The target is a dihydrofolate reductase from an uncultured bacterium, a member of the enzyme family that reduces dihydrofolate to tetrahydrofolate.

Target sequence: MISFIVAITKNHVMARDGGLPWHLKTDKEYYRAKANGHIVVMGSTTFEQVGTSITNREIIVLTRDSSYHPDGVTVAHSIQEALPKTDEEVMVLGGGQVFAAALPYADRMYITEIDAELQGDVFFPQFNRDEWREVSREHHRKDADNEYDFDFVVYDRTK

The site spans the target's helical residues I79 to Q80 and G96 to Y105, the strand from D121 to F123, and loop residues including R64, S78, P125 and Q126. The binder is a 64-residue minibinder that meets it with two helices.

Starting binder: SEEEERRRRIEEQQDRLIRLYDRQNELLRELARSGGGPEARALYDAAAENQQIMQEALQELAQQ

All structures and binding outcomes here are computed estimates, and none has been measured. Each step changes the reference, the best binder so far, which at first is the starting design.

Problem: What happens with D22Q in the binder's first helix and Q51F in its second?

Solution: Predicted binding is much weaker. In the reference, D22 hydrogen-bonds to target Q97, and Q51 rests against target Q126. The changes remove a charge and replace an amide with an aromatic ring, both beside polar partners. The variant has no reliable pose, so neither can be singled out.

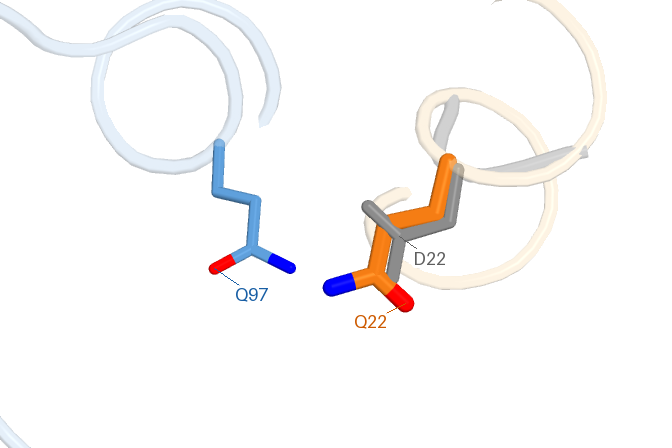
D22Q beside target Q97, with the old side chain gray, the new one orange and the target's residues blue. Throughout, dashed lines are the polar contacts of just the one model drawn; some don't hold up in repeat predictions, and the text doesn't count them.

Problem: How does the binder fare with Q14V and N25I, both in the first helix?

Solution: It comes out far behind in the prediction, without a dependable pose. Q14 touches target I79 and hydrogen-bonds to target Y105, while N25 lies on target F123 and bonds to the backbone of D121 and F123. Valine and isoleucine cannot make these side-chain hydrogen bonds, a plausible cause of the loss.

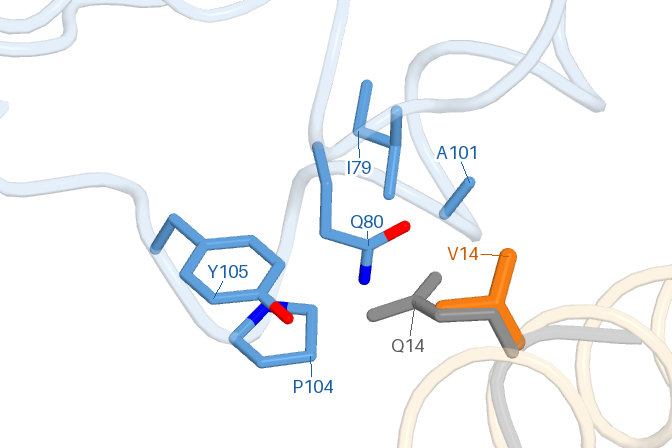
Q14V with target I79, Q80, A101, P104 and Y105.

Problem: What follows from N25Y and R29Q, a helical turn apart?

Solution: The modelled interaction gets much weaker. Both original residues hydrogen-bond to the backbone of the target strand, R29 at D121. Tyrosine may be too bulky to replace asparagine there, and glutamine has less reach than arginine, but the pose is too uncertain to check either idea.

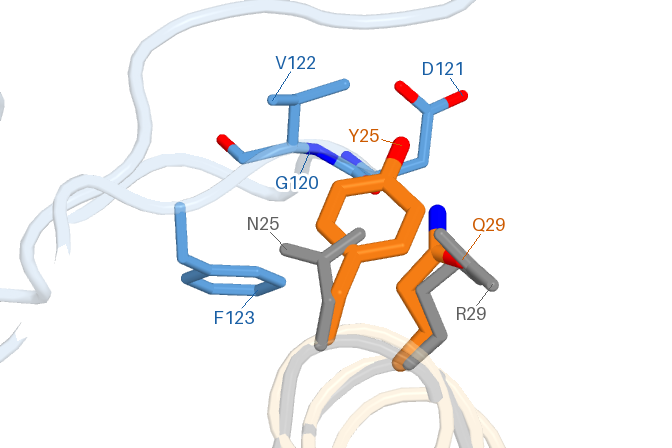
N25Y and R29Q with target D121, V122 and F123.

Problem: What do I18Q and Y21V do in the middle of the first helix?

Solution: The variant is predicted to bind far more weakly. I18 sits against target Q97 and A101. Y21 covers target G96, Q97, A100 and P125 and hydrogen-bonds to the F123 backbone. The model cannot place the variant with confidence, perhaps because valine leaves the ring's space empty and glutamine makes a hydrophobic contact polar.

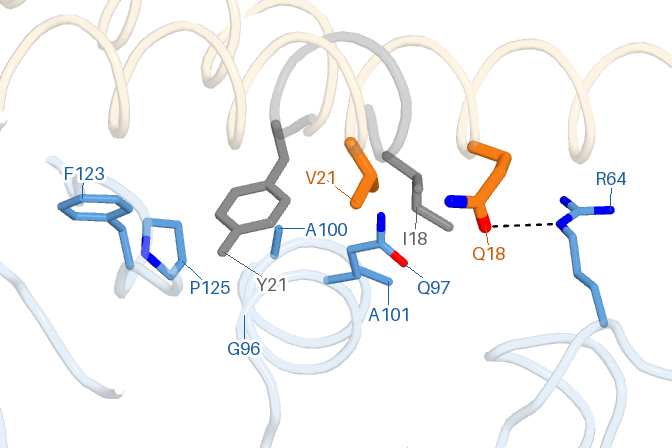
Y21V and I18Q with target G96, Q97, A100, A101, F123 and P125.

Problem: What if two first-helix glutamines become glutamates, Q14E and Q24E?

Solution: Predicted binding is stronger, and this variant becomes the reference. Position 14 gives up its bond to target Y105, but E14 forms a salt bridge with target R64, hydrogen-bonds to the I79 backbone and touches S78, I79 and A101. A carboxylate suits both a positive neighbor and a backbone NH. E24 reaches target Q126, where Q24 had no lasting partner, and binder Q55 meets target N128, so the credit may be shared.

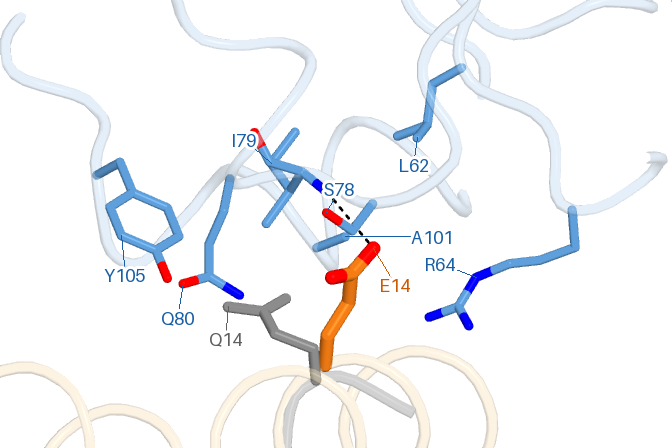
Q14E with target R64, S78, I79, A101 and Y105.

Problem: How does the new reference respond to Y21R and N25Y?

Solution: It is expected to be a much weaker binder, and no trustworthy pose emerges. Both original side chains hydrogen-bond to the backbone of target F123. Arginine puts a flexible, charged chain where a ring lay, and tyrosine may crowd the place that asparagine fitted.

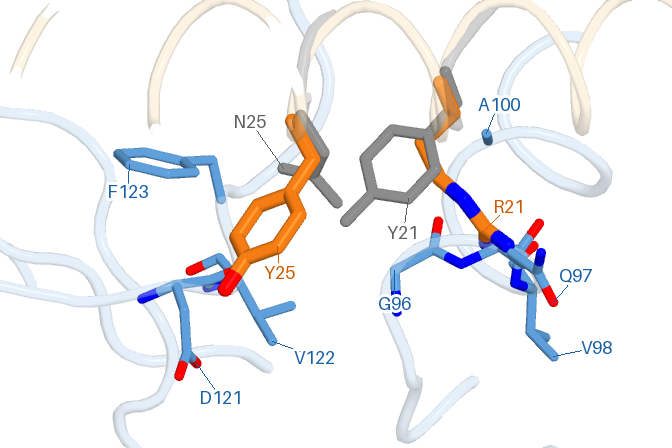
Y21R and N25Y with target G96, Q97, A100, D121 and F123.

Problem: What comes of shortening two acidic residues, E14S and D22A?

Solution: The variant comes out behind in the prediction. S14 only grazes target I79 and A101, without the salt bridge to R64 or the backbone bond that glutamate made. A22 loses the hydrogen bond to target Q97. Either loss could account for the decline.

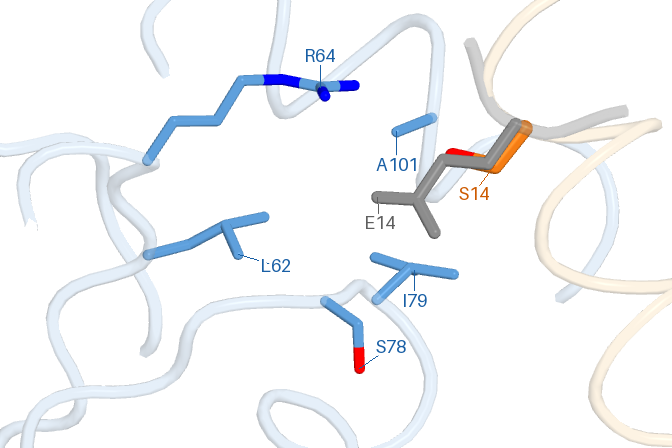
E14S with target R64, S78, I79 and A101.

Problem: What is the effect of I10V and E11N, early in the first helix?

Solution: Predicted binding is essentially unchanged, and the reference stays. V10 touches target Q80 just as isoleucine did. E11 lay against target S78, whereas N11 only brushes S78 and R64. This end of the interface seems to tolerate smaller side chains.

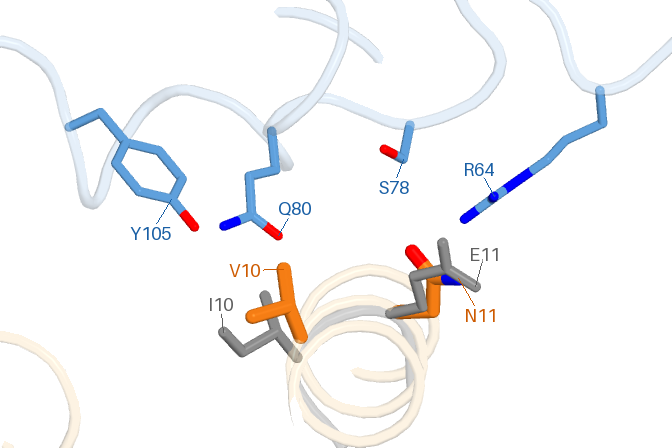
I10V and E11N with target R64, S78 and Q80.

Problem: What happens when Y21M in the first helix joins L58W in the second?

Solution: The modelled interaction gets far weaker, and the binder's placement is uncertain. Methionine lacks both the ring and the hydroxyl of Y21. L58 lies on target L103 and P104, where tryptophan may be too large, although the tyrosine's loss could be enough by itself.

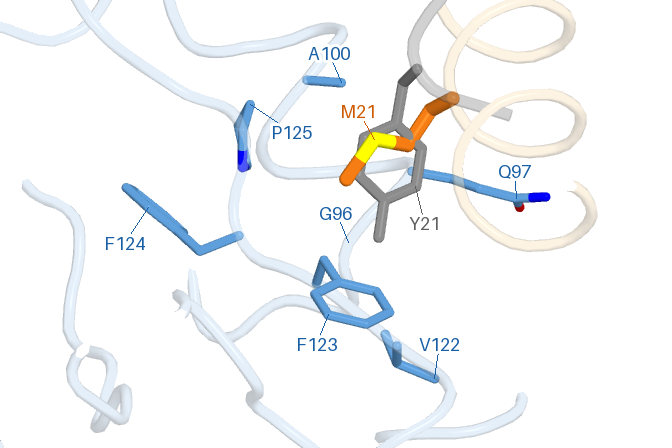
Y21M with target G96, Q97, A100, F123 and P125.

Problem: How do two leucines, E11L and I18L, compare with the reference?

Solution: The variant is predicted to bind more weakly. L11 keeps the contact with target S78. L18 still touches target Q97 but misses A101, suggesting that the position of isoleucine's branch matters. Binder E14 also loses its salt bridge to target R64 and its contact with A101.

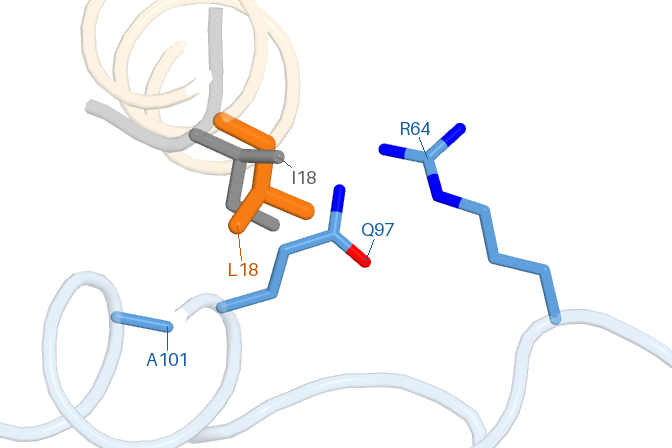
I18L with target R64, Q97 and A101.

Problem: What do I10F and Y21L bring to the first helix?

Solution: Predicted binding is much weaker, with no convincing pose. Phenylalanine adds bulk where I10 meets target Q80. Leucine keeps position 21 hydrophobic, but it has no flat ring to lay over target G96 and A100 and cannot hydrogen-bond to the F123 backbone.

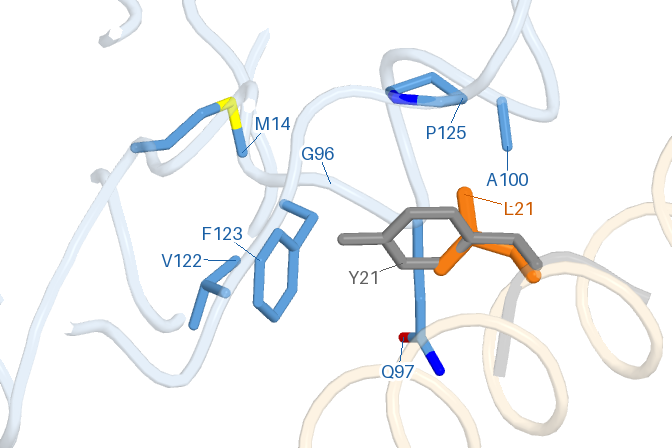
Y21L with target G96, Q97, A100, F123 and P125.

Problem: What if Y21M is paired with Q59T in the second helix?

Solution: This variant falls far behind in the prediction and has no reliable pose. Q59 only skims target N128 and E131, so it has little contact to lose. That points to removal of the tyrosine as the likelier cause, though neither change is tested alone.

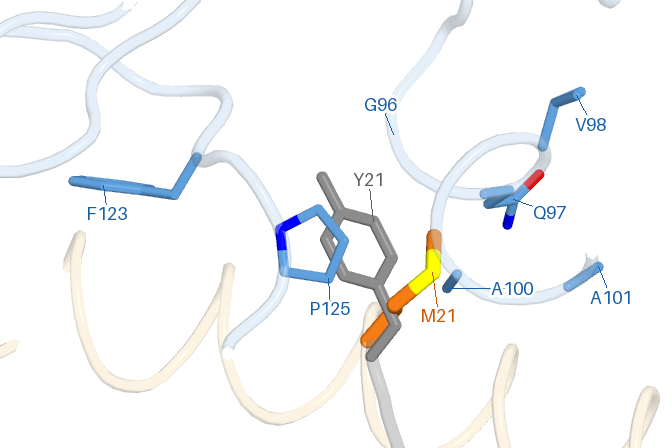
Y21M with target G96, Q97, A100, A101, F123 and P125.

Problem: What follows when both introduced glutamates are replaced, by E14Q and E24T?

Solution: The result is expected to be a weaker binder. Q14 retains only the contact with target I79, losing the R64 salt bridge and the backbone bond, and T24 does not reach target Q126. Binder M54 gains a contact with target A100, evidently too little to compensate. Since glutamine and glutamate are nearly the same size, charge probably matters at 14, although position 24 changes too.

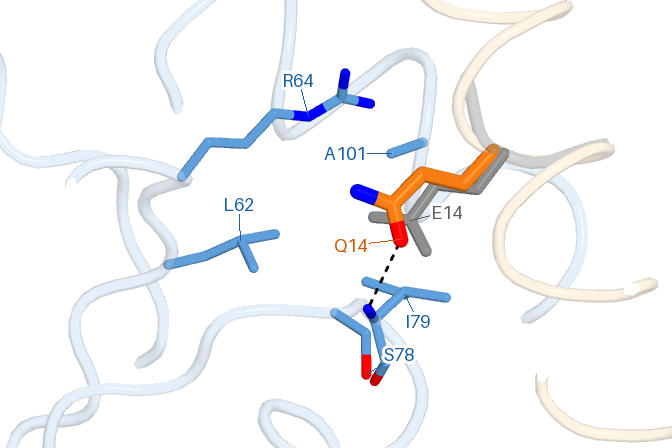
E14Q with target R64, S78, I79 and A101.

Problem: How does the binder take D15W and Y21I?

Solution: The modelled interaction gets much weaker. Tryptophan cannot form the salt bridge that D15 makes with target R64, and isoleucine offers neither the broad face nor the hydroxyl of Y21. With the pose in doubt, their separate effects are unknown.

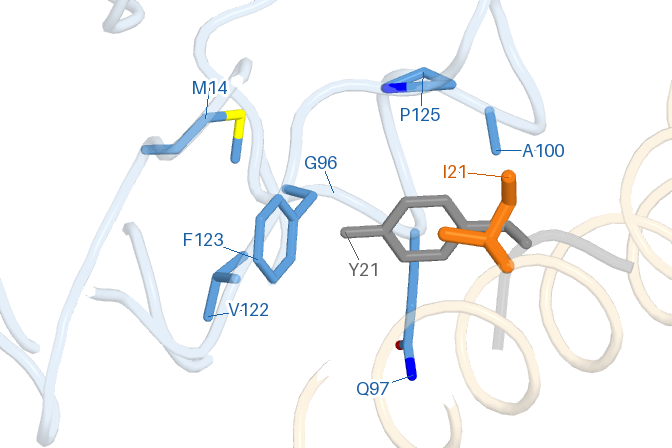
Y21I with target G96, Q97, A100, F123 and P125.

Problem: What results from two small hydroxyl side chains, D15S and I18T?

Solution: Predicted binding is weaker. S15 loses the salt bridge to target R64 and finds no other lasting partner. T18 is branched like isoleucine and keeps target A101, but it is shorter and loses Q97. A new contact between binder R7 and target Q80 does not make up the difference.

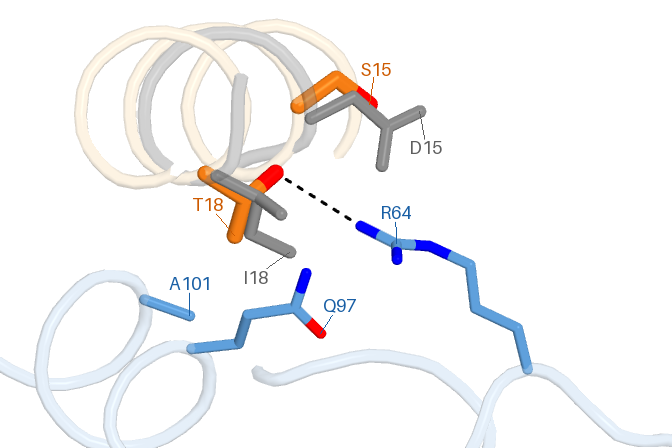
I18T and D15S with target R64, Q97 and A101.

Problem: What happens with E11R in the first helix and L58M in the second?

Solution: The variant is predicted to bind much more tightly and becomes the reference. R11 touches target S78, and M58 lies on target L103 and P104, the same partners as before. Elsewhere, binder E14 gains a hydrogen bond to the target's Q80 backbone, binder Q55 gains one to the Q126 backbone, and binder L61 meets target Y105. E14 loses target A101, and Q55 loses target N128. Flexible methionine may let the helices settle differently, but the contacts do not show which change is responsible.

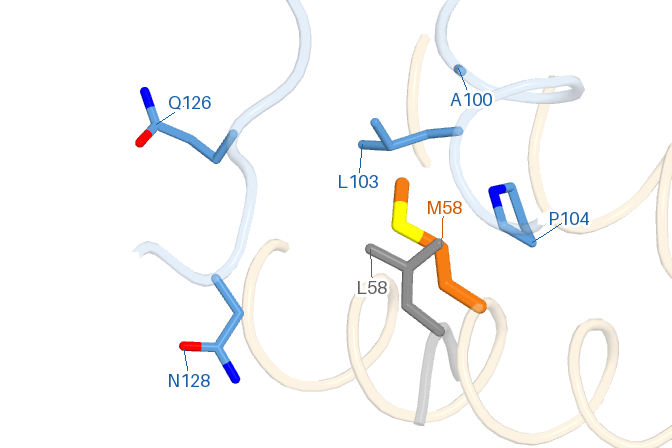
L58M with target A100, L103, P104, Q126 and N128.

Problem: What do R11L in the first helix and A57V in the second do?

Solution: The variant comes out ahead in the prediction and is carried forward as the reference. L11 makes only glancing contact with target S78, less than arginine did, and neither alanine nor valine at 57 steadily touches the target. Binder A62 gains target P104, while the E14 bond to target Q80 and the L61 contact with target Y105 disappear. These contacts do not explain the gain. They do make it less likely that leucine at 11 drove the earlier decline alongside I18L.

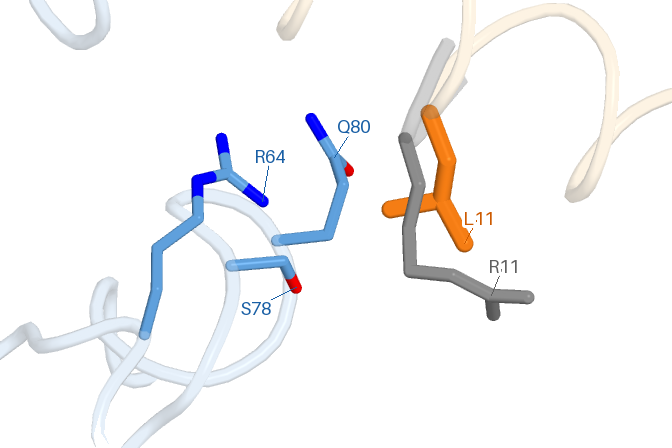
R11L with target R64, S78 and Q80.

Problem: How does the binder fare with E14R and I18Y?

Solution: Predicted binding is far weaker. R14 trades glutamate's contacts at target S78 and I79 for a bond to the H77 backbone, and it brings a positive charge close to target R64, where repulsion is likely. The larger Y18 touches target R64 and Q97 but loses A101. Binder L17 and L61 both leave target P104, for A101 and the Q80 backbone respectively, which suggests that the whole binder shifts.

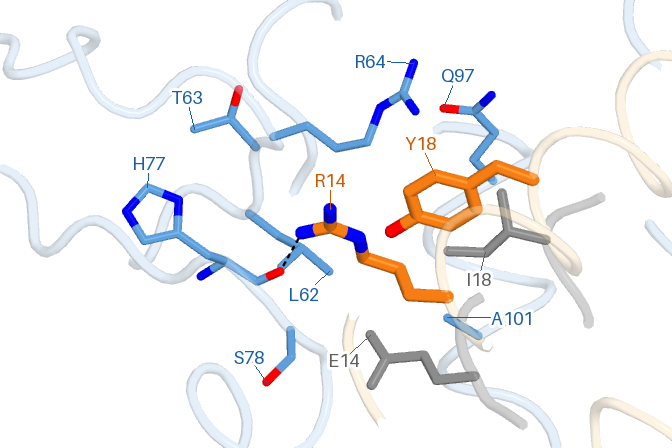
E14R and I18Y with target R64, H77, S78, Q97 and A101.

The best design overall is the one produced by R11L and A57V. It differs from the start by E11L, Q14E, Q24E, A57V and L58M, has a confidently modelled interface, and is predicted to bind much more tightly.

Final binder: SEEEERRRRILEQEDRLIRLYDRENELLRELARSGGGPEARALYDAAAENQQIMQEVMQELAQQ

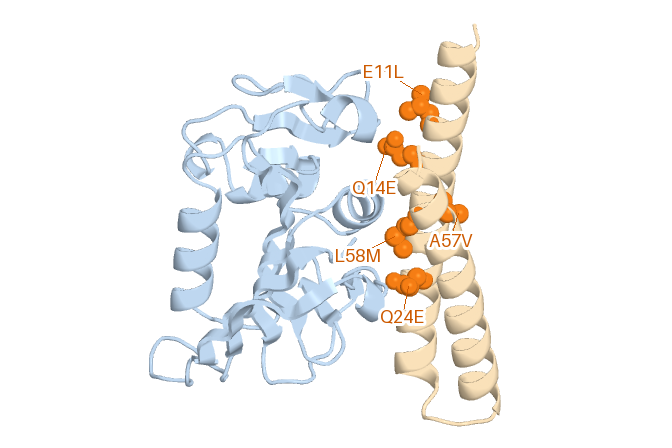
The whole final complex, with the target pale blue, the binder pale orange and the side chains that differ from the start as orange spheres.

The predictions favor a binder built around tyrosine at 21, its ring against target G96, Q97, A100 and P125 and its hydroxyl at the F123 backbone. Every variant lacking it falls far behind, though each carries a second change. Beside it, they favor isoleucine at 18, spanning target Q97 and A101, and aspartate at 22, bonding to Q97. Along the target strand, binder N25 and R29 supply backbone hydrogen bonds, and L28 covers target F123.

Near target R64, the predictions favor acidic side chains. In the final model, binder D15 holds the salt bridge, while E14 bonds to the target's I79 backbone. Around target L103 and P104, they favor nonpolar residues: methionine at 58, supported by binder L17, L61 and A62. Binder positions 10 and 11 appear more forgiving.

The changes to avoid, as far as paired changes can show, are replacing the tyrosine, putting bulky or hydrophobic residues at 25, reshaping the side chain at 18, removing the acids at 14, 15 or 22, and placing a positive charge at 14 beside target R64.